User: The target is a DUF2510 domain-containing protein from Rhodococcus: MAVPLLLGGAGTIWKVRHDPSSAAAEVERASEAREMEAVRLASQQQRQDAERASRAASVPAIEASIKTMADEHAGKGLIDGSIISVTCSPVSGGSTDDLTESTTVFECFAATQDNGDGTKSGYKYHETMNWTTGKATYGLGAP

The starting nanobody, numbered sequentially like the target, is: DVQLVESGGGLVQPGGSLRLSCAASESIDSNYLMAWYRQGPGEQRELVAVIAHFDAASYADSVKGRFTISRDNAKNMVYLLMSNLRPEDTAVYYCNRGTPEPWGQGTQVTVSS

Predicted structure:
Amino acid sequence: MAVPLLLGGAGTIWKVRHDPSSAAAEVERASEAREMEAVRLASQQQRQDAERASRAASVPAIEASIKTMADEHAGKGLIDGSIISVTCSPVSGGSTDDLTESTTVFECFAATQDNGDGTKSGYKYHETMNWTTGKATYGLGAP
Amino acid sequence: DVQLVESGGGLVQPGGSLRLSCAASESIDSNYLMAWYRQGPGEQRELVAVIAHFDAASYADSVKGRFTISRDNAKNMVYLLMSNLRPEDTAVYYCNRGTPEPWGQGTQVTVSS
């Protein structure tokens, strides 16, 4: 006489296979989860692209701040000449595009003379920008 | 954390002027980069102006010659003077301390006839 022990096998099998609405719900939840993840990743990429653009767009202001400092130095006789241009770029190994770096170290060149042969004479300056705090440090000389 | 509160927005006719203000809860001395951003309907937040050390400033091409960023470090205030406003300047304007966060509520500027 197959007492309740035999019910476990047959009942278990039928219960699992007998619930097609539960399987359809699981497929729907999986599809929704994939769609939500895709939206999350696209949003993250968009925020990252905006941060890179923001960092790059700040470079002209950094160059202008160095020119203001160099003009003051020239006016006080700490350097010779008048400042005709300032160009800043990340030092070797740095980038405004690398969001894993919380800081960018800029080397800057404050030109005082155009030599007429494609080269310029002037003074080195530096600025370190901390993108996490928004704070910078700067000065005359190489970084 | 620093808190940033924008104000001074409103409705203005094309060609008009507004001055936006940003109050910071912490010191924003000359060593901090401060910025104004804006976000139009359905658009990404875009950089408008940056003020750096010694009040050196840079601007998005779309606003050069019309907008002026300034600050008063003693009052922990940043300003955006907007002149010759156009309908395309309609947006919510935000200030920021050059960081991914925080962001304030912003101030609405609407340029419409």

Advisor: All structures and binding changes here are a computational model's predictions, not measurements.

User: The first step is S58->N in the binder's CDR2, where serine touches target P60 and A61. What happens?

Advisor: Predicted binding is about the same, so serine stays. Asparagine keeps only the target P60 contact, a loss that seems tolerable.

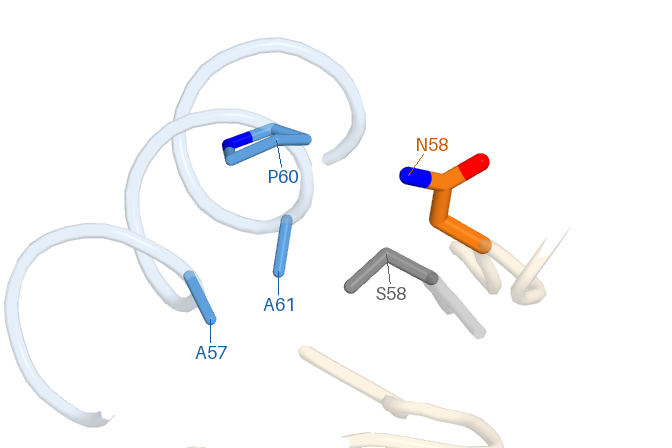
S58->N near target A57, P60 and A61, with the old side chain gray, the new one orange and target residues blue. These views use one predicted model apiece and draw its polar contacts as dashes; a bond that most other predictions lack is treated as absent in the text.

User: What about N31->D with L33->F in CDR1? The asparagine contacts target K135, A136 and Y138; the leucine, target M129 and G134.

Advisor: The pair is predicted to bind more tightly and is carried forward. Both keep their backbone hydrogen bonds. Aspartate loses target K135 and Y138, while phenylalanine adds target A61 and I62. The ring may fill hydrophobic space between helix and strand, though this step isolates neither swap.

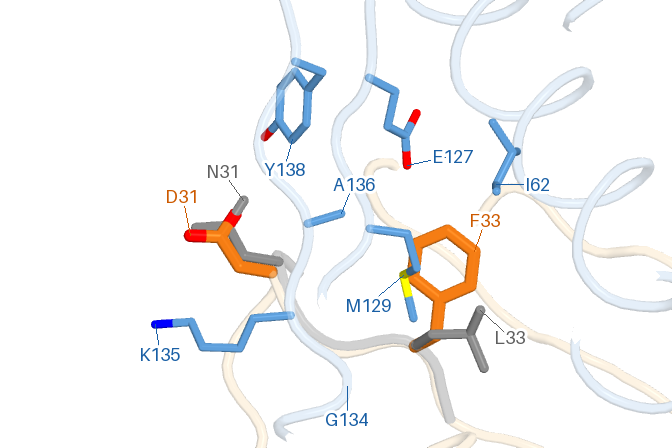
L33->F and N31->D among target I62, M129, G134 and A136.

User: And F54->I in CDR2, whose ring rests against target T68, M69 and Y138?

Advisor: This variant is predicted to bind far more weakly, so phenylalanine stays. The binder can no longer be placed reliably. A shorter, branched side chain probably cannot cover the patch as the flat ring does.

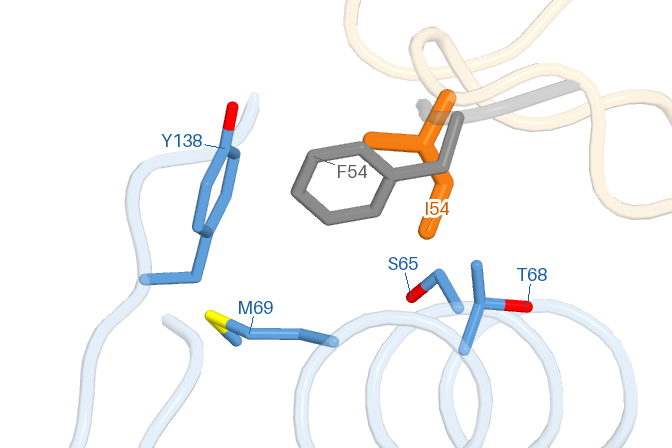
F54->I laid onto the earlier pose, beside target S65, T68, M69 and Y138.

User: Binder A57 in CDR2 only grazes target A64. What does A57->T do?

Advisor: It leaves predicted binding essentially unchanged and is not kept. Threonine also just grazes that residue, probably lying too far out to matter.

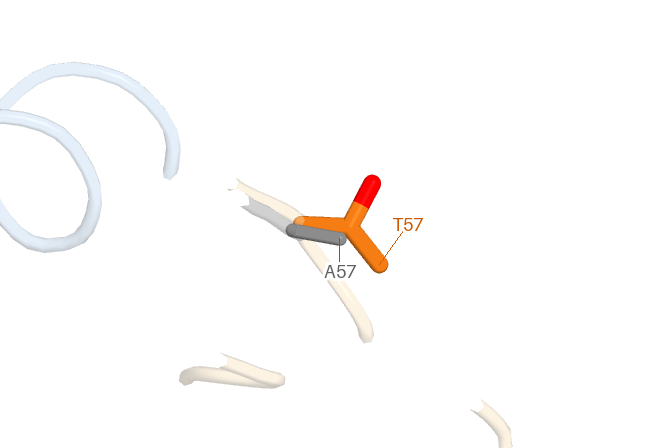
Binder A57->T, with no target residue close enough to draw.

User: In CDR3, T99 leans on target T133. How does T99->S fare?

Advisor: With serine, the design is predicted to bind more tightly and becomes the best design so far. Serine only skims target W131 through G134, so the contacts do not explain the gain.

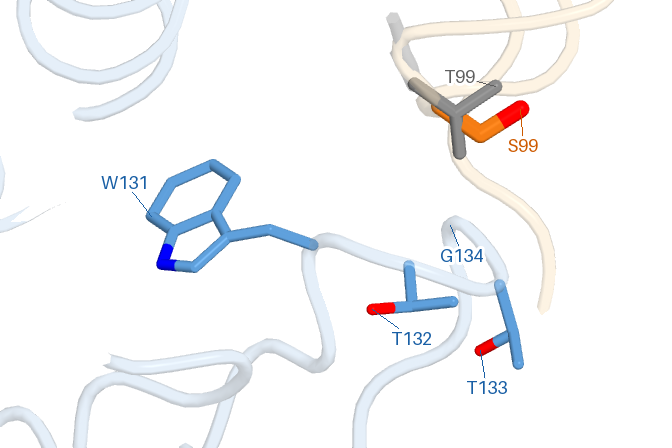
T99->S beside target W131, T132, T133 and G134.

User: What about its neighbor, G98->L? Glycine has faint contact with target M129, N130, W131 and G134.

Advisor: Tighter binding is predicted, and leucine is kept. It reaches target S58 and M129, likely burying hydrophobic surface in space that glycine leaves empty.

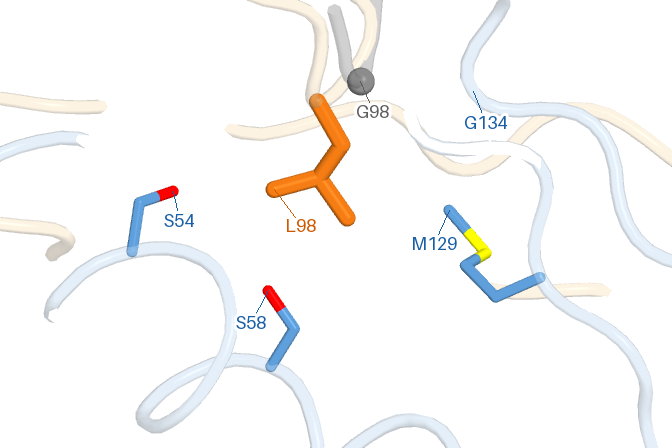
G98->L among target S54, S58, M129 and G134.

User: Suppose D31->N restores the original residue. Aspartate now touches target K135 and shares a backbone hydrogen bond with target A136.

Advisor: Predicted binding hardly moves, so aspartate remains. Asparagine keeps the backbone bond and trades target K135 for a hydrogen bond to target Y138. This suggests that L33->F supplies the earlier pair's gain.

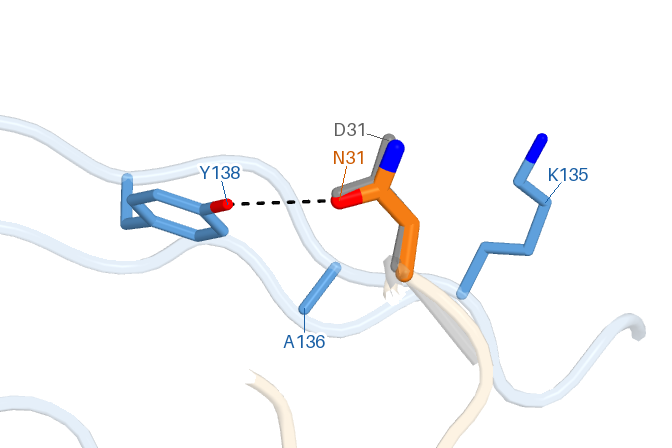
D31->N beside target K135, A136 and Y138.

User: How about V50->Y with H53->F in CDR2? Valine touches target A61; histidine touches target S65, A136 and Y138 and hydrogen-bonds to target E127.

Advisor: That design is predicted to bind far more weakly, and both swaps are dropped. Tyrosine adds target S54, A57 and S58, while phenylalanine adds target I66 but loses the hydrogen bond to E127. Covering that carboxylate without a partner may be costly, or tyrosine may crowd the helix; the effects cannot be separated.

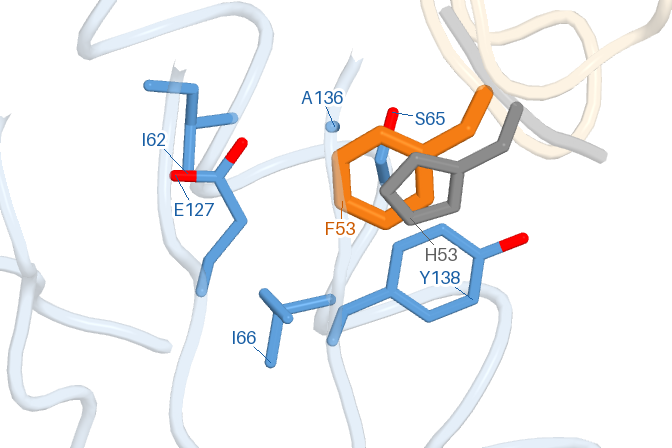
H53->F among target S65, I66, E127, A136 and Y138.

User: What does Y32->R do in CDR1, where tyrosine lies against target T133 and K135?

Advisor: The arginine variant is predicted to bind more weakly and is set aside. Arginine reaches a different patch, forming a salt bridge with target E127 and hydrogen bonds to target S65 and G134. However, binder D31 and F33 lose their backbone bonds to the target strand, which probably outweighs those gains.

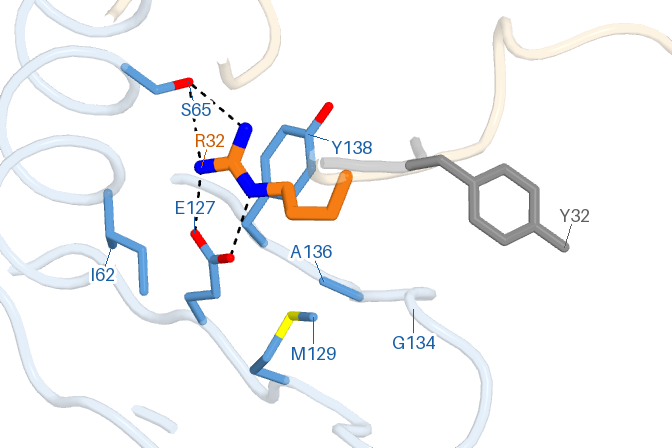
Y32->R among target S65, E127, M129, G134 and Y138.

User: And Y32->T, replacing the same ring beside target T133 and K135?

Advisor: This one is predicted to bind more tightly, making it the best design so far. Threonine scarcely meets the target, but binder D29 gains a salt bridge with target K135. Removing the ring may let the loop settle while preserving its backbone pairing.

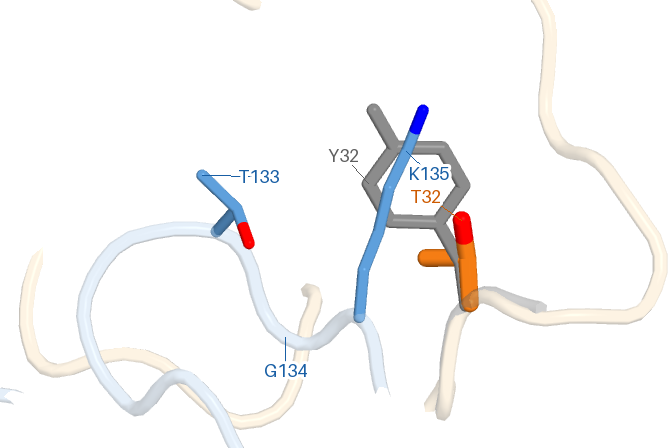
Y32->T beside target T133, G134 and K135.

User: Binder S58 now touches target P60 and A61 and hydrogen-bonds to the latter's backbone. What about S58->Y?

Advisor: Weaker binding is predicted, so serine stays. Tyrosine touches both residues but loses the hydrogen bond, and binder F33, L47 and A56 lose helix contacts. Since asparagine is tolerated earlier, bulk is the likelier problem.

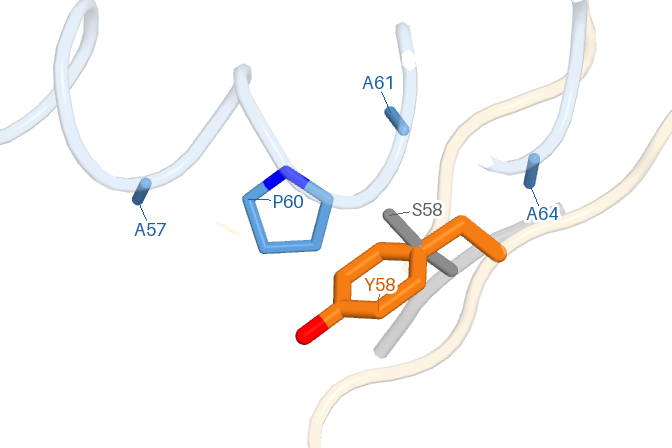
Binder S58->Y near target A57, P60, A61 and A64.

User: What follows from T32->Q, given that threonine just brushes target T133, G134 and K135?

Advisor: The design is predicted to bind about as tightly, and threonine is retained. Glutamine hydrogen-bonds to the backbone of target T133 and G134 and touches K135. Immobilizing a flexible side chain and stripping its water may cancel the benefit.

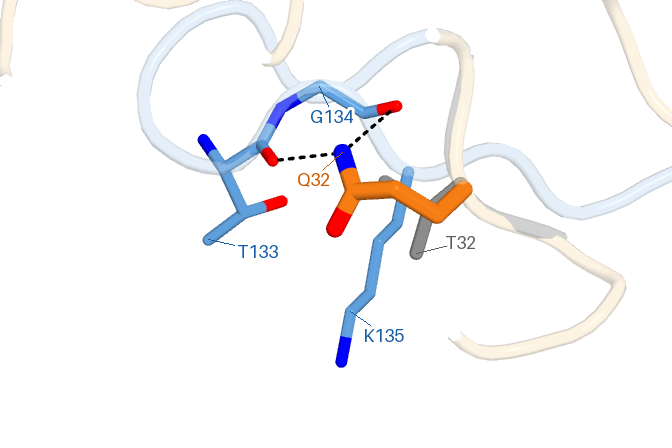
T32->Q beside target T133, G134 and K135.

User: And F33->Y? The ring sits against target A61, I62, M129 and A136, with a backbone bond to target G134.

Advisor: There is no clear change in predicted binding, so phenylalanine stays. Tyrosine preserves those contacts and adds hydrogen bonds to target S65 and E127, perhaps just repaying the cost of burying its hydroxyl.

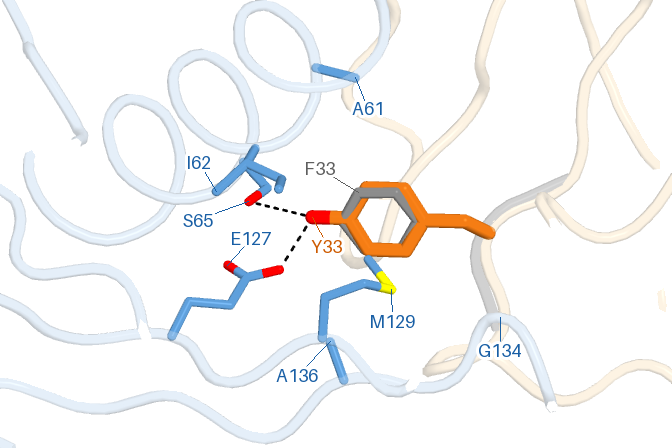
F33->Y among target A61, I62, S65, E127 and M129.

User: What if D31->G accompanies L98->A? Aspartate hydrogen-bonds to target A136 and Y138, and leucine now touches target S58 and W131.

Advisor: The combination is predicted to bind more weakly and is discarded. Both smaller residues make only glancing contact. Lost leucine packing would fit the G98->L result, but glycine could also loosen CDR1, so neither takes sole blame.

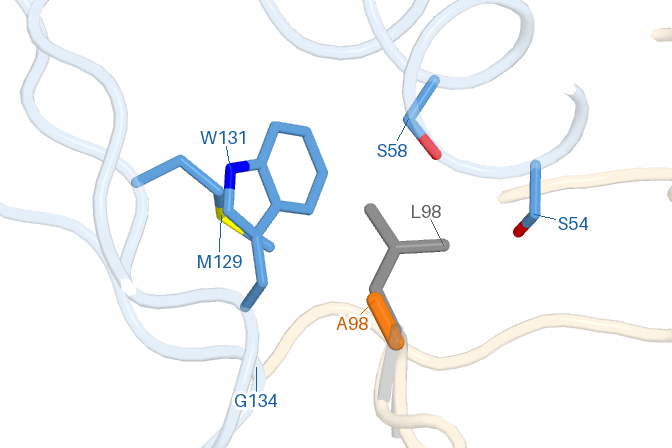
L98->A among target S54, S58, M129, W131 and G134.

User: In CDR2, A56 rests on target A64 and S65. How does A56->T do?

Advisor: Predicted binding holds level, and alanine remains. Threonine keeps both contacts and adds a hydrogen bond to target T68, which may be worth little more than bonding to water.

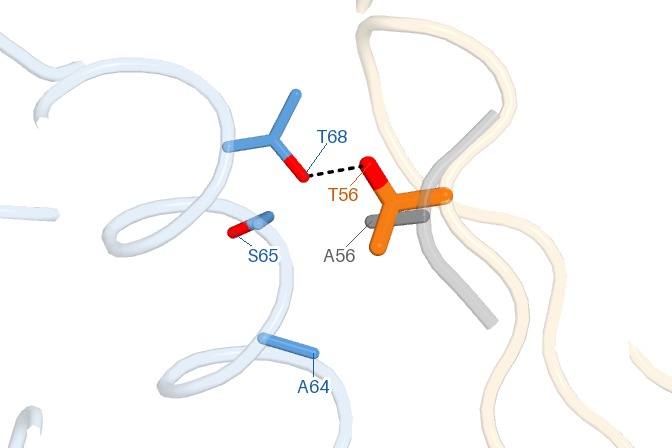
A56->T beside target A64, S65 and T68.

User: What about P100->V in CDR3, where proline touches target E51?

Advisor: The two designs are predicted to bind similarly, so proline stays. Valine meets target T133 instead, and neighboring contacts shift, apparently an even trade.

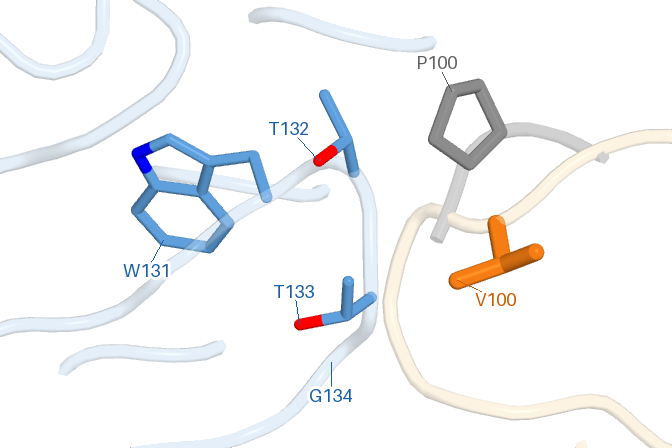
P100->V near target W131 through G134, with the old binder laid onto the new pose.

User: And F33->E with F54->T? The first ring contacts target A61, I62, M129 and A136; the second, target T68, M69 and Y138.

Advisor: Far weaker binding is predicted, and neither swap is kept. No reliable bound arrangement emerges. Replacing both rings with charged or polar groups probably removes the main hydrophobic anchors, though each swap's share is unknown.

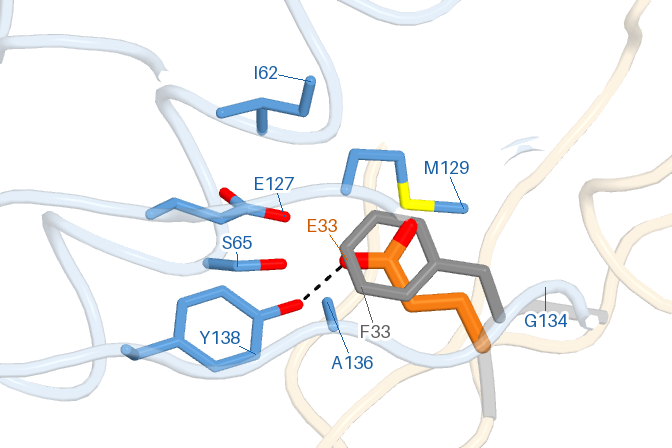
F33->E with target I62, S65, E127, M129 and A136.

User: Which design is best overall?

Advisor: The one carrying N31->D, Y32->T, L33->F, G98->L and T99->S is predicted to bind far more tightly than the start, with a confidently modelled interface: DVQLVESGGGLVQPGGSLRLSCAASESIDSDTFMAWYRQGPGEQRELVAVIAHFDAASYADSVKGRFTISRDNAKNMVYLLMSNLRPEDTAVYYCNRLSPEPWGQGTQVTVSS

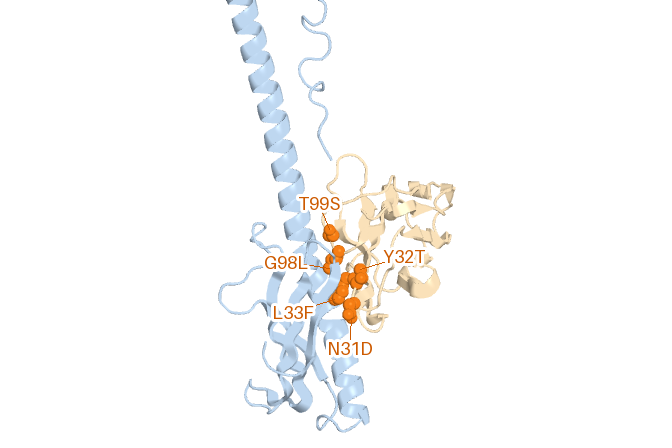
The final complex, with the target pale blue, the binder pale orange and side chains that differ from the start as orange spheres.

User: What does this target want from a binder?

Advisor: The predictions favor hydrophobic packing where its helix meets its strands. That means an aromatic ring at binder position 33 against target I62 and M129, phenylalanine at binder 54 against target M69 and Y138, and leucine at binder 98 against target S58 and W131.

They also favor keeping the polar contacts around those anchors: backbone pairing of binder 31 and 33 with target A136 and G134, and probably binder H53 with target E127 and binder D29 with target K135. On the binder, threonine or glutamine suits position 32, serine suits 99, and a small polar residue suits 58.

They disfavor arginine at binder 32, tyrosine at 58 and isoleucine at 54, along with the paired swaps that enlarge 50 and 53, shrink 31 and 98, or remove both anchoring rings. Extra side-chain hydrogen bonds alone bring little predicted gain.